Designing a minibinder against the laminin G-like domain of pikachurin

How does a small helical protein grip a surface made of loops? Our site, on the laminin G-like domain of human pikachurin, mixes charged side chains, exposed backbone and greasy methionines. A binder has to offer the polar groups partners that make up for the water they lose, while fitting against the nonpolar ones next door.

Here is the target: IEIPQFIGRSYLTYDNPDILKRVSGSRSNVFMRFKTTAKDGLLLWRGDSPMRPNSDFISLGLRDGALVFSYNLGSGVASIMVNGSFNDGRWHRVKAVRDGQSGKITVDDYGARTGKSPGMMRQLNINGALYVGGMKEIALHTNRQYMRGLVGCISHFTLSTDYHISLVEDAVDGKNINTC

And here is the starting binder, 94 residues long: DKKFEKDKKEFDKLYDKALKGKVTKKDVNEIKKILEKLFKEHPEQFAPMEGEKNEAKALVKKGSPKDLLEALNKVEIVIKYYEKRVQAKKELNQ

Predicted complex (target, then binder):
Amino acid sequence: IEIPQFIGRSYLTYDNPDILKRVSGSRSNVFMRFKTTAKDGLLLWRGDSPMRPNSDFISLGLRDGALVFSYNLGSGVASIMVNGSFNDGRWHRVKAVRDGQSGKITVDDYGARTGKSPGMMRQLNINGALYVGGMKEIALHTNRQYMRGLVGCISHFTLSTDYHISLVEDAVDGKNINTC
Amino acid sequence: DKKFEKDKKEFDKLYDKALKGKVTKKDVNEIKKILEKLFKEHPEQFAPMEGEKNEAKALVKKGSPKDLLEALNKVEIVIKYYEKRVQAKKELNQ
Repeated sequence: IEIPQFIGRSYLTYDNPDILKRVSGSRSNVFMRFKTTAKDGLLLWRGDSPMRPNSDFISLGLRDGALVFSYNLGSGVASIMVNGSFNDGRWHRVKAVRDGQSGKITVDDYGARTGKSPGMMRQLNINGALYVGGMKEIALHTNRQYMRGLVGCISHFTLSTDYHISLVEDAVDGKNINTC
Repeated sequence: DKKFEKDKKEFDKLYDKALKGKVTKKDVNEIKKILEKLFKEHPEQFAPMEGEKNEAKALVKKGSPKDLLEALNKVEIVIKYYEKRVQAKKELNQ
């Protein structure tokens, strides 16, 4: 019902098994609707900590205005970028899908970009919580992939096409969350 | 297996240390020791990825800090692959 606002040092945390199973295993399907005016910011992160080169993770965020979908299944990173300036303060829709090693990101329902992680690993196995909009010690826990959390708003978060998350209500923990 | 879990903990400790920066000569020796122990005493863990195991063994023989870091990385991949295969097989049987 509420649309959370993130201020760069904000986050929401989820540990519900039904949520966590939908960001692990052989498939991932993430949908988010967001807006931001900052060039960089984390939208979603789940990963082993501390990070190693082969640590499993899945992430979605902005780098220099572009949308980047990344994951590591244990033998190397796939990083799939949709170039653009999605930090224009308008609402954008992002859909990130992984089937085994193969991934696809679509922004605003056009122009998909695809990629594939290297090696033979096809499963995402993580023993941690899911983070939205940021996390504590973000640079450390993302191995400097992200230096800051989102500055902006998230209005929708859906997993597996039909599992709709109430962003604030379903969170187990939250920090520095305002109302958009 | 308790014996493997003990050796894996030592491996993890040394790998994390190596990832943080320069390793001492003492660290180099301990890394060689744990890798050789894993190869010798836990062959089951390496069976699915024999090629990667052999590459890691060659790197240990070369023995520079850079070679040993690469060997640690390869061994972590091989162990993780085995563990994911075991987990996937367990889920299929349920």

Every structure and outcome we discuss is computed, with nothing measured in the laboratory.

In the starting model, binder helix 1 surrounds target Arg52: Asp12 and Asp16 form salt bridges, while Tyr15 and Leu19 lie against it. On binder helix 4, Asn73, Glu76 and Ile77 meet target Asn54, and Glu76 also pairs with Arg52. Binder Lys80 and Lys84 both reach target Asp56, and binder Tyr81 rests on target Met120 and Met121. Substitutions always refer to the binder.

1. With K80N+K84S, the binder's predicted hold on the target loosens greatly. Besides pairing with target Asp56, the lysines donate hydrogen bonds to the target backbone, Lys80 at Asn54 and Lys84 at Leu73 and Gln123. Asparagine and serine are short and neutral, so they probably lack both the reach and the charge. The candidate cannot be placed reliably, and the start remains the best design so far.

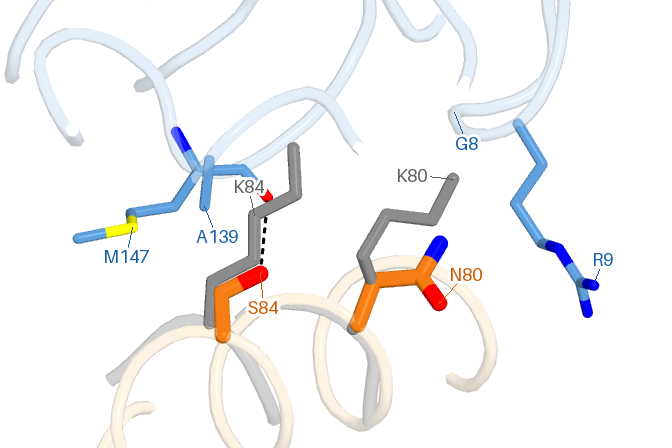
K80N+K84S near target Gly8, Arg9, Ala139 and Met147, with the old binder laid onto the new pose, old side chains gray, new ones orange and target residues blue. Dashes in these pictures mark polar contacts in a single prediction; the text follows the consensus of the predictions, so the two can differ.

2. With D12Q+I77H+K84N in place, the modelled binder appears to fall far short of the best design so far. It gives up the charges that pair with target Arg52 and Asp56 at positions 12 and 84, and a polar ring replaces the isoleucine against target Asn54. No dependable arrangement emerges, and any of these changes could be responsible.

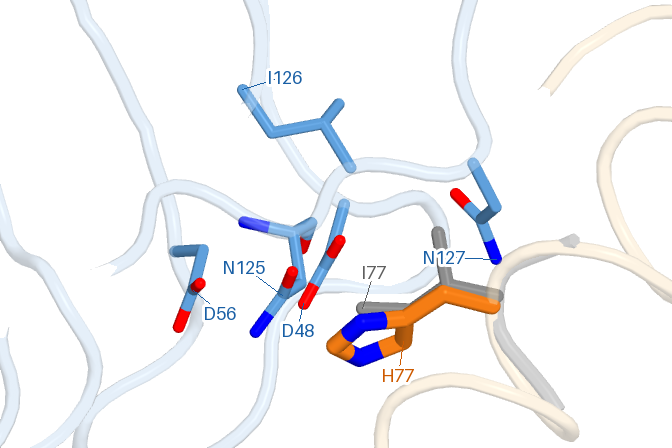
I77H near target Asp48, Asp56 and Asn125, with the old binder overlaid on the new pose.

3. For D16K+R85Y, the prediction is a probable impairment, and a large one. Binder Arg85 has no lasting contact to lose, whereas Asp16 pairs with target Arg52. A lysine there could turn attraction into repulsion, although we have no trustworthy structure to check this against.

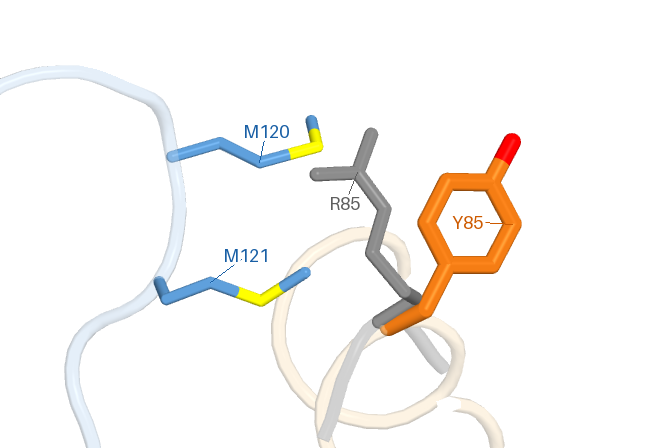
R85Y near target Met120 and Met121, with the old binder overlaid on the new pose.

4. In the D16E+N73D+I77F+Y81E variant, the computed hold on the target is much weaker. Two partners of target Asn54 change at once, and a carboxylate replaces the ring lying on target Met120 and Met121. Charge is generally a poor match for methionine, but the binder's position is too uncertain to single out that cause.

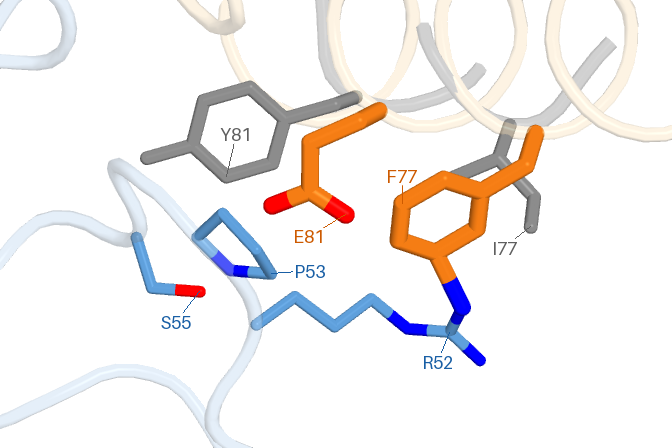
I77F+Y81E near target Arg52, Pro53 and Ser55, with the old binder superimposed on the new pose.

5. It would seem that E10K+D16E+I77F+Y81H leaves predicted affinity far lower. Binder Glu10 has no regular target partner, while the other positions serve target Arg52, Asn54 and the methionines. This candidate, which also lacks a clear placement, shares D16E+I77F with the previous one. Either may be a poor fit, or histidine may cover the methionines less well than tyrosine.

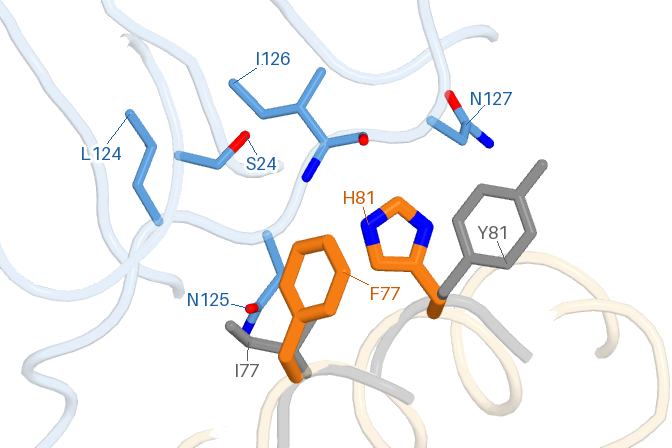
I77F+Y81H near target Ser24, Leu124 and Asn125, with the old binder superimposed on the new pose.

6. With Y15K+D16K+E55K+L69K in place, modelled binding is far weaker than for the best design so far. Binder Tyr15 and Asp16 offer target Arg52 a ring and an opposite charge, while Glu55 and Leu69 make no persistent contact. The new contacts are unresolved, but lysines beside an arginine would plausibly repel it.

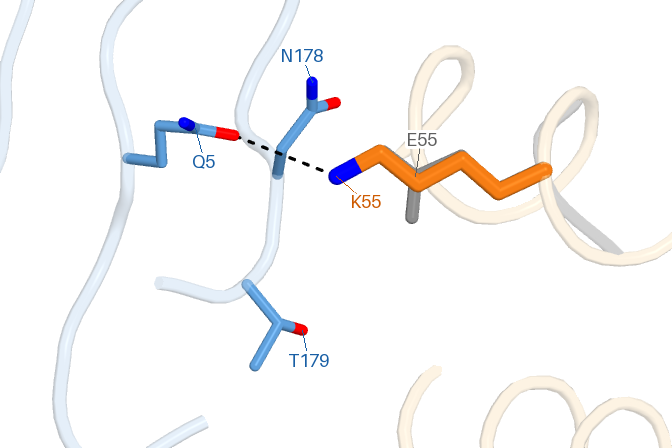
E55K near target Gln5, Asn178 and Thr179, with the old binder laid onto the new pose.

7. With D16E+L19E+E30D+E41D, the predicted hold loosens sharply. The helix 2 positions have no steady partners on the target, but binder Leu19 lies against target Arg52 and Pro53. Making it charged, or lengthening the acid at position 16, may spoil the fit, and the model settles on no convincing complex. Evidently, adding acid near an arginine is no guarantee.

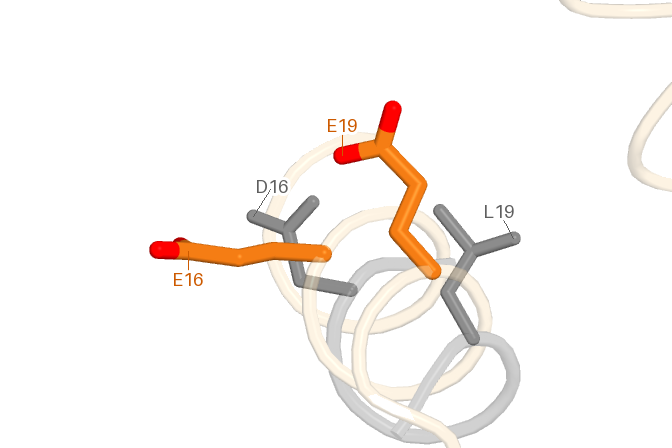
D16E+L19E with the old binder laid onto the new pose and no target residue close enough to draw.

8. With D12M+N73S in place, the binder is predicted to outbind the best design so far. Met12 still lies against target Arg52, though without the aspartate's salt bridge and backbone hydrogen bond, and Ser73 keeps a hydrogen bond to target Asn54. Elsewhere, Arg52 loses its salt bridge to binder Glu76 but is no longer close to the like charge of binder Lys8. That relief may help, though neither substitution can take sole credit. We carry both forward.

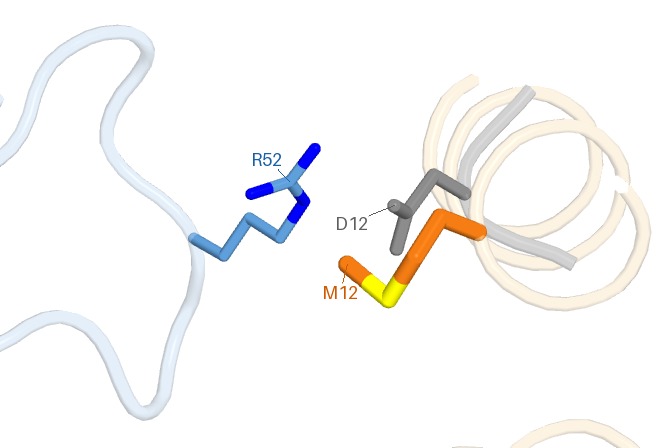
D12M beside target Arg52.

9. For M12D+K33D+K66A, the calculation points to a probable and severe impairment. Binder Met12, which leans on target Arg52, reverts to aspartate, and two lysines without stable target contacts disappear. No reliable complex is found. Since aspartate suits the starting interface, the contacts do not explain this result.

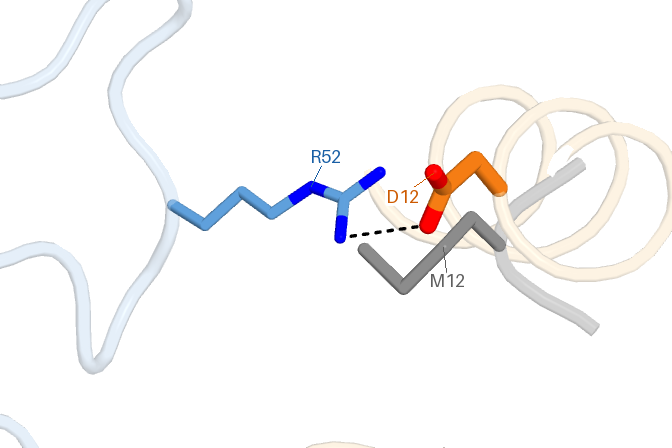
M12D with target Arg52.

10. In the E52Y+S73N variant, the modelled hold is slightly weaker. Binder position 52 makes no sustained contact either way, and position 73 hydrogen-bonds to target Asn54 with either side chain. Binder Lys80 gains packing against Asn54, while Tyr81 loses touch with target Met120, which might account for the small cost. Neither substitution is kept.

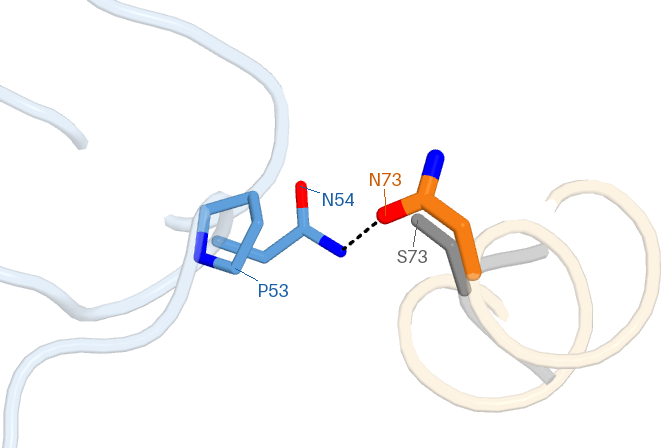
S73N beside target Pro53 and Asn54.

11. It would seem that D16W+E76Y+I77H+K80I leaves computed affinity much lower. Positions 16 and 80 lose the charges that pair with target Arg52 and Asp56. Also replaced are binder Glu76, which hydrogen-bonds to target Asn54, and Ile77, which by now touches target Asn54, Ser75 and Met121. The new geometry is uncertain, but this probably removes too many matched partners.

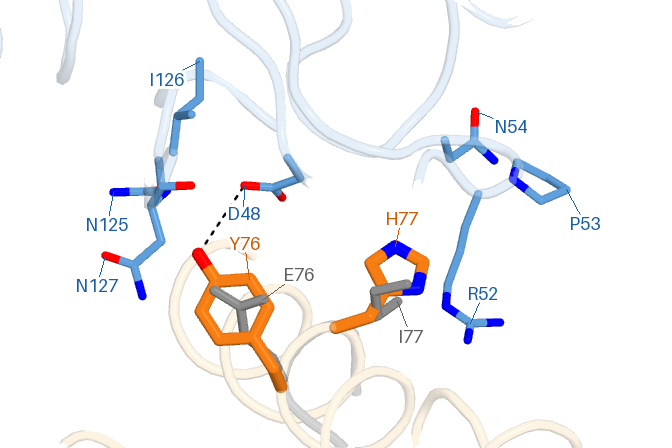
E76Y+I77H near target Arg52, Pro53, Asn54 and Asn125, with the old binder overlaid on the new pose.

12. With M12D+K33D+Q45E+K53Y in place, predicted binding is slightly stronger than for the best design so far. Asp12 regains its salt bridge to target Arg52, as does binder Glu76, while binder Asp16 and Leu19 let go. The other substituted residues make no lasting contact, yet binder Met49 now settles on target Met120, suggesting a small shift in fit. Candidate 9 also contains M12D+K33D, so that pair's fate appears to depend on its company. All four substitutions go forward.

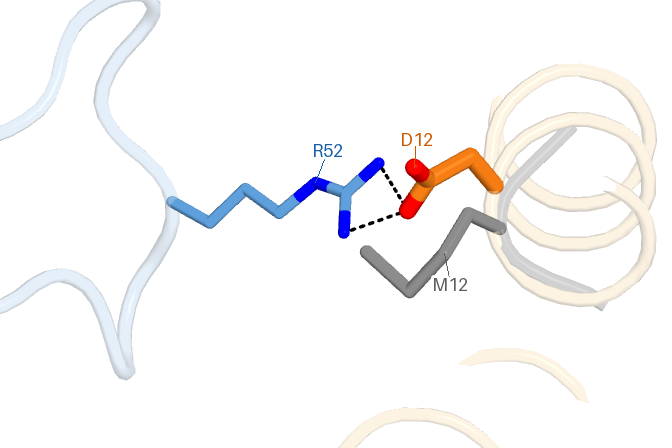
M12D beside target Arg52.

13. With D12E+K32L+P48I+G51K, the expected hold is essentially unchanged. Glu12 keeps the salt bridge to target Arg52, and Ile48 rests on target Met120 as the proline does, so both look like exchanges of similar chemistry. Leu32 and Lys51 find no regular partner. Binder Ile77 and Lys84 gain contact with target Met121, and Lys80 bonds to the backbone of target Asn54, but Lys84 leaves target Asn125. We stay with candidate 12.

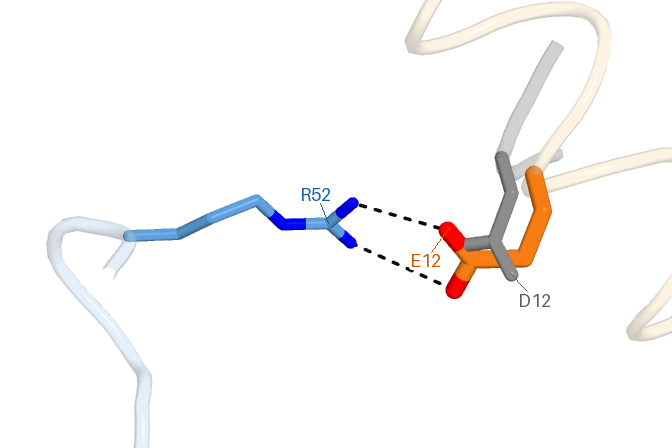
D12E beside target Arg52.

14. With K32L+E52Y+S73N in place, the modelled binder appears to outbind the best design so far. Asn73 keeps the serine's backbone hydrogen bond with target Asn54, drops the other bond to it, and adds packing against target Pro53. Binder Lys80 recovers its bond to the Asn54 backbone. Tyr52 only grazes target Ser75 and Gly119, and Leu32 has no stable contact. Because E52Y+S73N costs a little in candidate 10, the gain presumably depends on K32L or on the substitutions inherited from candidate 12. We keep all three.

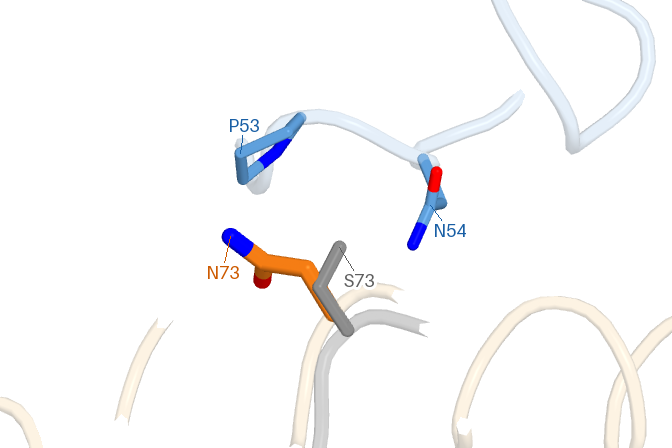
S73N beside target Pro53 and Asn54.

Candidate 14 is the best overall, with this sequence: DKKFEKDKKEFDKLYDKALKGKVTKKDVNEILDILEKLFKEHPEEFAPMEGYYNEAKALVKKGSPKDLLEALNKVEIVIKYYEKRVQAKKELNQ

It is predicted to bind far better than the start, through a confidently modelled interface. Positions 12 and 73 are back to their original residues, leaving K32L+K33D+Q45E+E52Y+K53Y as the net change. None of these makes a firm target contact, so their benefit may be indirect, perhaps through how the helices sit.

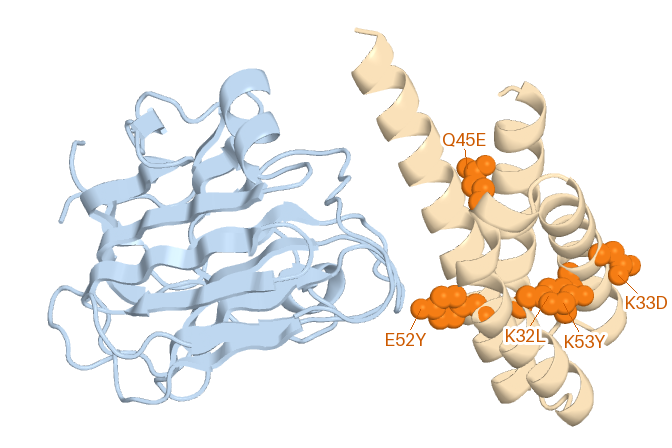
The whole final complex, with the target pale blue, the binder pale orange and side chains that differ from the start as orange spheres.

So what does this target want? The predictions favor long, positive side chains at binder positions 80 and 84, reaching target Asp56 and the loop backbone. For target Arg52, they favor an acid at 76, a ring at 15, and aspartate or glutamate at 12, where methionine can also serve. Around target Asn54, they favor that same Glu76, a small hydrogen-bonding residue at 73 and isoleucine at 77. The target methionines take nonpolar cover from binder Tyr81, Met49 and proline or isoleucine at 48.

They disfavor removing the lysines at 80 and 84, putting positive charge at 15 and 16, acid at 19 or 81, histidine at 81, or a ring at 77. Every candidate that replaces Asp16 also fares badly, although its salt bridge is absent from the final model. These warnings all come from combined substitutions, so treat each as a suspicion about that position.